# Reading a minibinder's interface with poly [ADP-ribose] polymerase

The starting design is a 92-residue minibinder that lays a helix and a strand against a eumetazoan poly [ADP-ribose] polymerase, possibly just one domain of it.

Target: MDAKNGHEGNEKQLFHGTEASSIPHLNSNGFNRSYAGKNATHYGKGTYFAVDASYSADDTYSRPDADGKKYMYYVRVLTGNYTMGNQSLIVPPPRNPQNPTDLYDTVTDHEKRPSLFVVFYDNQAYPEYLITFRR

Starting design: MKKKIEIKVKDVNGEPQLEFRMSNDEGEFSEEEADEYTFRLIEIIAKAAHKAGVPFKLEIDNRNGEIHVIVRAKSRKFLEELAEILQEEFSQ

Structure prediction before any mutation:
Amino acid sequence: MDAKNGHEGNEKQLFHGTEASSIPHLNSNGFNRSYAGKNATHYGKGTYFAVDASYSADDTYSRPDADGKKYMYYVRVLTGNYTMGNQSLIVPPPRNPQNPTDLYDTVTDHEKRPSLFVVFYDNQAYPEYLITFRR
Amino acid sequence: MKKKIEIKVKDVNGEPQLEFRMSNDEGEFSEEEADEYTFRLIEIIAKAAHKAGVPFKLEIDNRNGEIHVIVRAKSRKFLEELAEILQEEFSQ
Repeated sequence: MDAKNGHEGNEKQLFHGTEASSIPHLNSNGFNRSYAGKNATHYGKGTYFAVDASYSADDTYSRPDADGKKYMYYVRVLTGNYTMGNQSLIVPPPRNPQNPTDLYDTVTDHEKRPSLFVVFYDNQAYPEYLITFRR
Repeated sequence: MKKKIEIKVKDVNGEPQLEFRMSNDEGEFSEEEADEYTFRLIEIIAKAAHKAGVPFKLEIDNRNGEIHVIVRAKSRKFLEELAEILQEEFSQ
């Protein structure tokens, strides 16, 4: 069901700021469960992606290396059907309480105007481009 | 305020490369201006590459009072199209 509607029509290109030490892992393995432990948890225990480059450019996310270089990825994210997240989530919530195995695909920080998306599964986020910048 | 833009597509070590430079005729960009242009450049370039299906590497440097962008990609045609997009977007 979600795969039918979640492919081309339910994806977004989002940003993910990271530190230089994470780049080899991300280039080799993508955004898997091992990487998820390096992320915030306010909206759930997953991997966080931003709508705006300015959000990902913050030093908290794009941590400068020893030469002052900063890194972010432009990422294809299978956002699908999404809902508001919370800090207790380790998977997305059910879409219908009466069918608890039918989960949302991702969660967000805001129901109507999301600025962040959180993914919980392998194979939901595909790094497309690495961007290097410095100030 | 007037901006000066220089865009070139050339081969560097056998690989096509777009170089974009933008400076302020009246001095250096403020930190806020440089950040704004940097984020606009990131979004425009990344979206264009995604639409074209072309892998690329992007480096932006705004430390010296101007904005310097290097885009590396295997498709020279994409880089030439990108140059036109950037010229139109940032021309004054």

Residues belong to the binder unless marked as the target's. Helix 1 crosses target F15, A53, M72, Y74 and I131. Strand 3 and the following loop pair their backbone with target T132 and R134.

All structures and outcomes are computed predictions, with no assay behind them. Each candidate is made from the incumbent, the best design so far, and its edits are kept only if it improves on that design.

## Helix 1 and strand 3

Problem: Does the E43R variant retain less predicted affinity than the starting design?

Solution: Yes, it retains less. In helix 1, E43 sits near the like charge of target D52, but rests against target F15 and A53 and hydrogen-bonds to the latter's backbone. Arginine trades these contacts for a salt bridge to target D52, apparently a poor exchange.

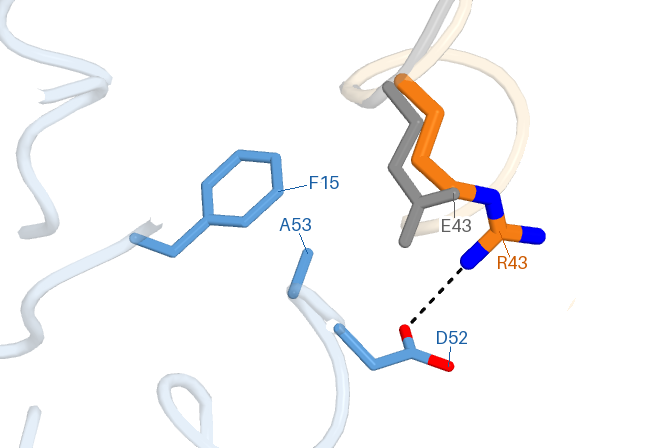
E43R beside target F15, D52 and A53, with the old side chain gray, the new orange and target residues blue. The close-ups each come from a single predicted structure, whose polar contacts are dashed; the discussion ignores those that don't recur across predictions.

Problem: Do E59R and D61S, in strand 3, push predicted affinity up or down?

Solution: Down. Position 59 still grazes target T132, and serine, like aspartate, meets target R134. However, neighbouring N62 and R63 lose contact with that arginine, suggesting a loosened loop.

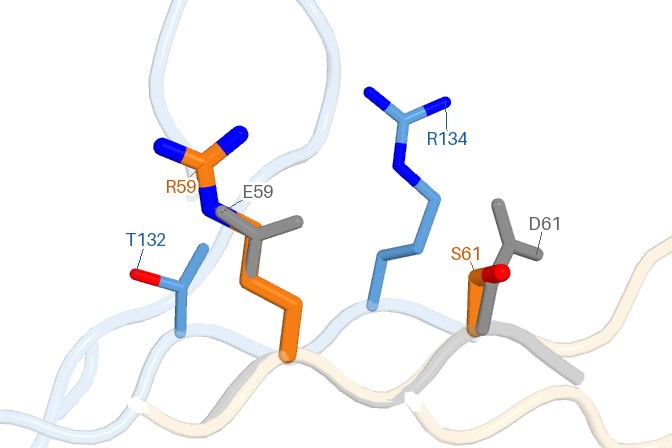
E59R and D61S with target T132 and R134.

Problem: Is the target expected to be bound less tightly after E31D and F39I?

Solution: No, more tightly, and both helix edits enter the incumbent. D31 reaches target R135, whereas E31 had no steady partner. Position 39 shifts from target S54 and A57 to target A53 and S54. Either edit could be responsible.

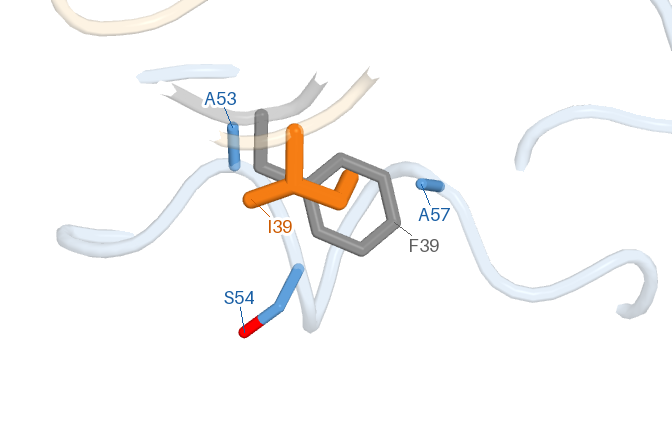
F39I with target A53, S54 and A57.

## The loops and the helix face

Problem: Does the F56Y candidate retain less predicted affinity than the incumbent?

Solution: Yes, it retains less. Either ring at this loop position leans on target Y129, so the contacts leave the loss unexplained. The added hydroxyl may be awkward to bury.

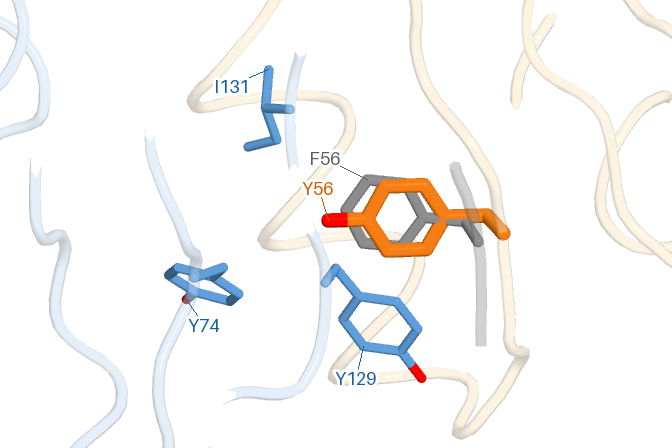
F56Y with target Y74, Y129 and I131.

Problem: In your opinion, do D31L and E43L raise or lower modelled affinity?

Solution: They lower it greatly. L31 only brushes target R135. L43 keeps contact with target F15 and A53 and removes the charge repulsion, but cannot make glutamate's hydrogen bond. Lost polar interactions at either site may matter.

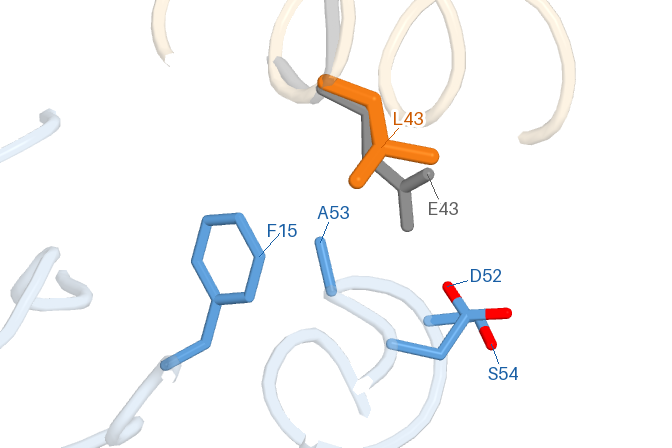
E43L with target F15, D52, A53 and S54.

Problem: Will predicted binding be looser after N62A?

Solution: No, tighter, and the incumbent takes on A62. This loop residue keeps its backbone hydrogen bond with target R134 while giving up asparagine's packing and hydrogen bond with target R135. Those losses do not explain a gain; perhaps a small side chain fits more easily.

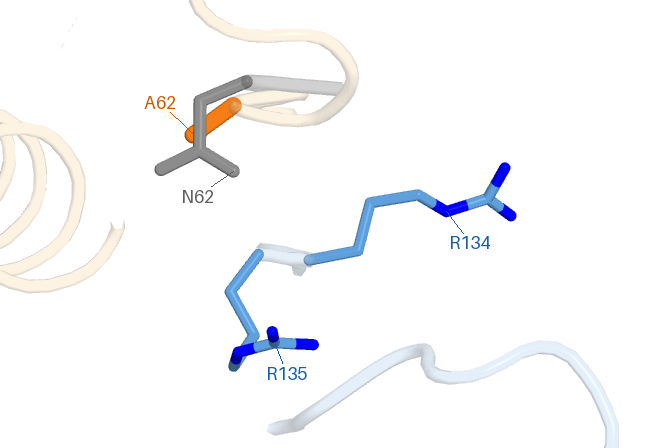
N62A with target R134 and R135.

Problem: Does the candidate with A46F and V54A retain less computed affinity?

Solution: Yes, far less. A46 touches target Y74, while phenylalanine also reaches target F15, Y129 and I131. Meanwhile I42 and E43 lose target F15, which suggests crowding along the helix. In the loop, A54 gains a backbone hydrogen bond to target Y129, but its effect is not isolated.

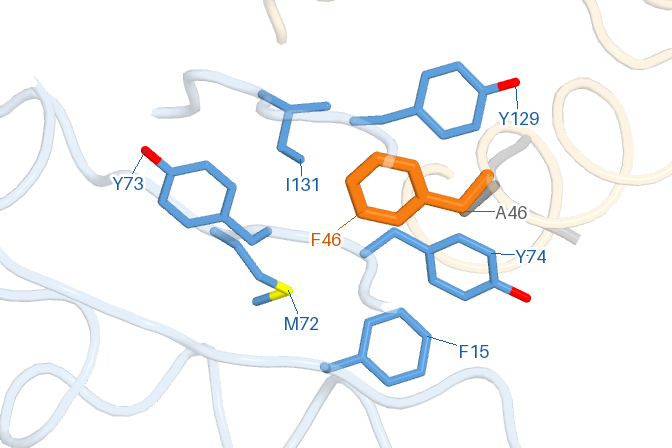
A46F with target F15, Y74, Y129 and I131.

## Along the target's strand

Problem: Which way would you expect E28K and L58D to move predicted affinity?

Solution: Up, and both are carried forward. Loop position 28 has no steady target contact before or after. L58 touches target I131 and pairs with the backbone of target T132; aspartate lies against both and hydrogen-bonds to that backbone. A49 and H50 also gain contacts with target Y129 and Y74, respectively. L58D seems the likelier cause, though it is not tested alone.

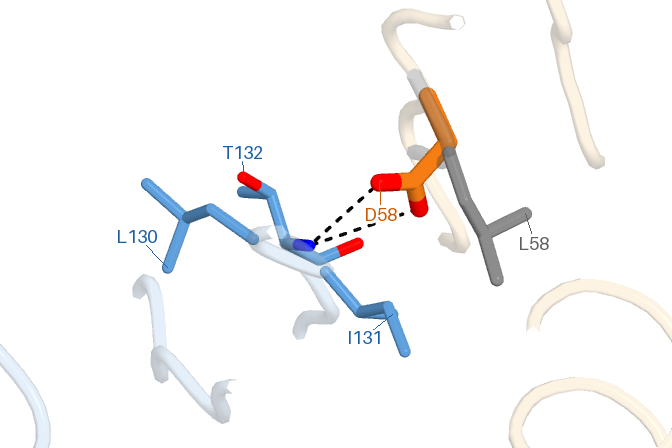
L58D with target L130, I131 and T132.

Problem: Will the target be held less tightly, as modelled, after I60N and A62M?

Solution: Yes, much less tightly. N60 still touches target F133 and M62 rests on target R134, but the backbone hydrogen bonds from both positions vanish, and R63 loses its packing. Together the edits appear to unzip the strand pairing.

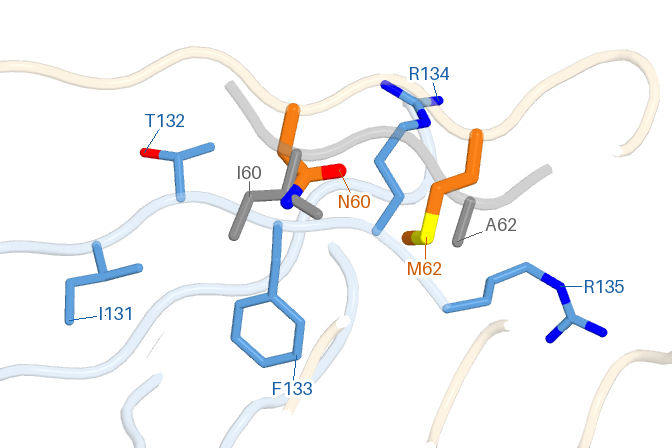
I60N and A62M along target I131 through R135.

Problem: Does the A46R candidate keep less predicted affinity than the incumbent?

Solution: Yes, far less. Arginine extends beyond target Y74 to target Y129 and I131 and hydrogen-bonds to the backbone of target L130, while D58 loses its hold on the target's strand. As with phenylalanine, bulk here seems to displace other contacts.

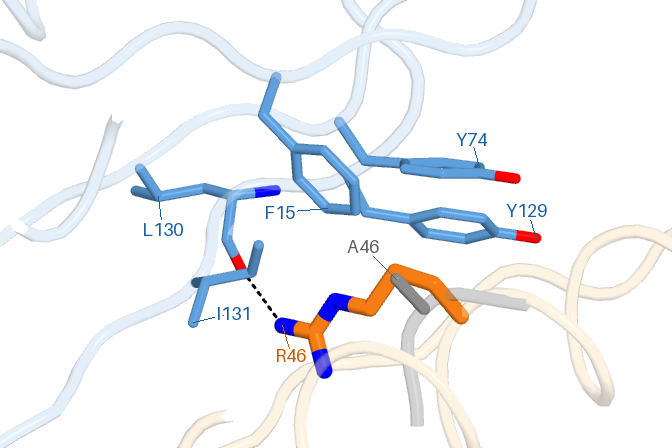
A46R with target Y74, Y129, L130 and I131.

## The helix and its flanking sites

Problem: Do A34W and I42L, both in helix 1, push computed affinity up or down?

Solution: Down. W34 loses alanine's faint contact with target R135, while leucine meets target M72, I131 and F133 just as isoleucine does. Side-chain shape may matter, but the contacts do not settle the cause.

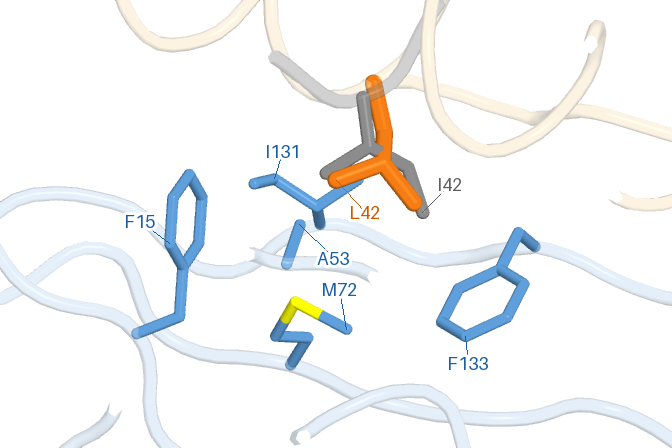
I42L with target M72, I131 and F133.

Problem: Is binding predicted to loosen after I39F and V54A?

Solution: No, it stays about equally tight, so the incumbent stands. F39 exchanges target A53 for target A57, and position 54 keeps its backbone hydrogen bond to target Y129. Both sites seem tolerant, hinting that E31D contributed to the earlier gain.

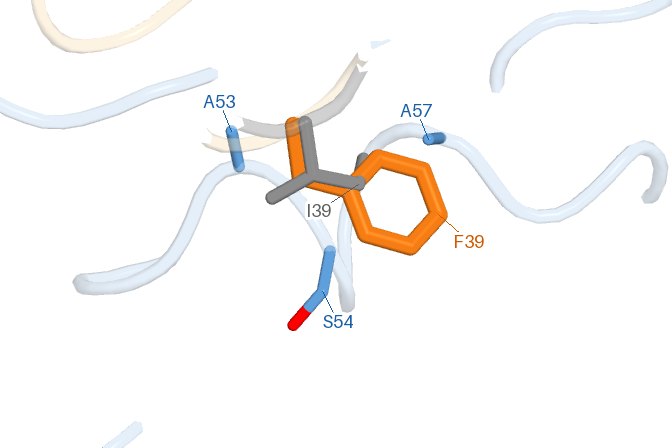
I39F with target A53, S54 and A57.

Problem: Does the candidate with D35E and A62G retain less modelled affinity?

Solution: No, about the same. Either acid at position 35 forms a salt bridge with target R135, and glycine preserves the backbone hydrogen bond with target R134, which needs no side chain.

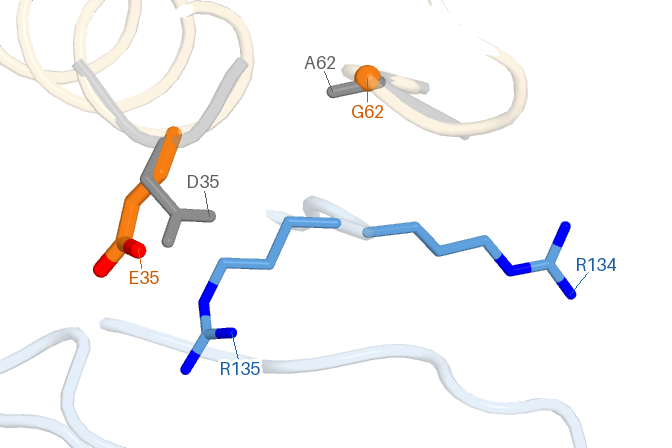
D35E and A62G with target R134 and R135.

Problem: In your view, do I42W and E59H strengthen or weaken predicted binding?

Solution: They weaken it sharply. The candidate cannot be placed reliably on the target, so its contacts are unknown. Since E59 only skims target T132, a plausible guess is that tryptophan overfills the space I42 occupies against target M72, I131 and F133.

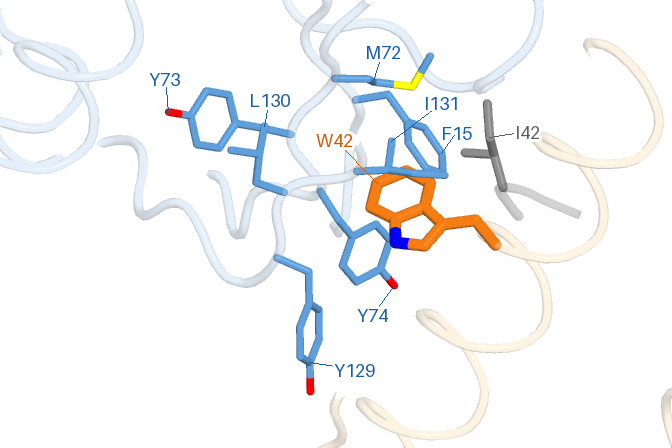
I42W with target F15, M72, Y74 and I131.

## Strand 3 and its adjoining loops

Problem: Will the computed grip on the target slacken after D61N?

Solution: No, it is about equally firm. Asparagine sits against target R134, which aspartate only grazes in the incumbent. The negative charge here appears dispensable.

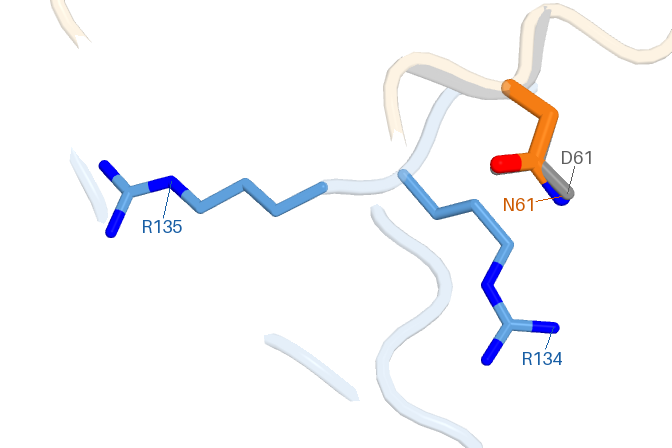
D61N with target R134 and R135.

Problem: Does the candidate with A34G and I60K retain less predicted affinity?

Solution: Yes, it retains less. G34 loses a light touch on target R135. K60 keeps the strand pairing and its contact with target F133, but D58 loses its packing. Glycine may destabilize the helix, or lysine may suit an aromatic neighbour poorly.

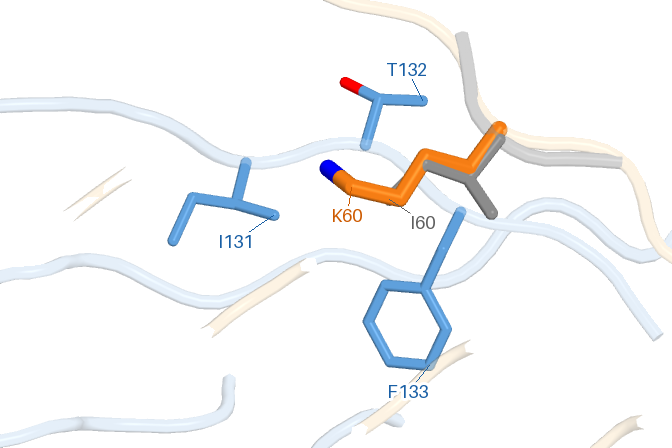
I60K with target I131, T132 and F133.

Problem: Does P55D send modelled affinity up or down?

Solution: Neither direction, it seems. Proline and aspartate both make only glancing contact with target Y129, so this loop position probably contributes little.

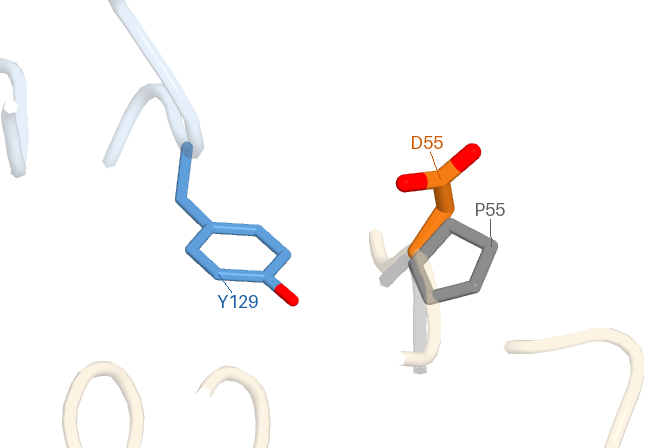
P55D with target Y129.

## The whole interface

The best design carries E28K, E31D, F39I, L58D and N62A. It is predicted to bind far better than the start, through a confidently modelled interface.

Final design: MKKKIEIKVKDVNGEPQLEFRMSNDEGKFSDEEADEYTIRLIEIIAKAAHKAGVPFKDEIDARNGEIHVIVRAKSRKFLEELAEILQEEFSQ

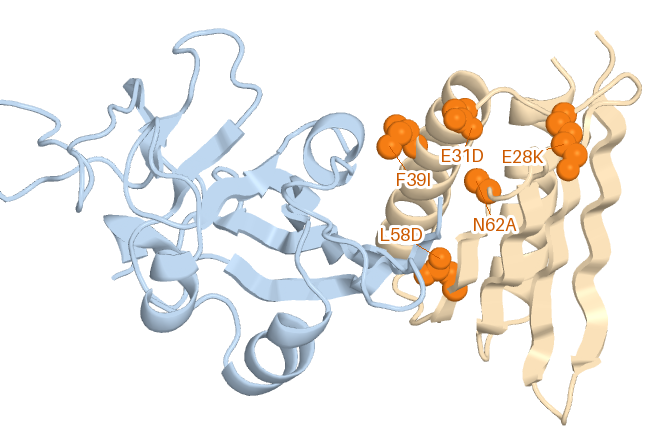
The final complex, with the target pale blue, the binder pale orange and side chains that differ from the start as orange spheres.

On the helix, the predictions favor acids at 31 and 35 for salt bridges with target R135, isoleucine at 42 against target M72, I131 and F133, glutamate at 43 reaching the backbone of target A53, and a small alanine at 46 beside target Y74. Position 39 appears to accept isoleucine or phenylalanine, while loop position 56 prefers phenylalanine to tyrosine against target Y129.

Along the strand, they favor intact backbone pairing with target T132 and R134, with isoleucine at 60, a small residue at 62 and probably aspartate at 58. They argue against bulk at 46 and, less certainly because those edits come in pairs, against large residues at 42 or 62 and polar ones at 60. Above all, they disfavor new contacts that displace the helix packing or strand pairing already in place.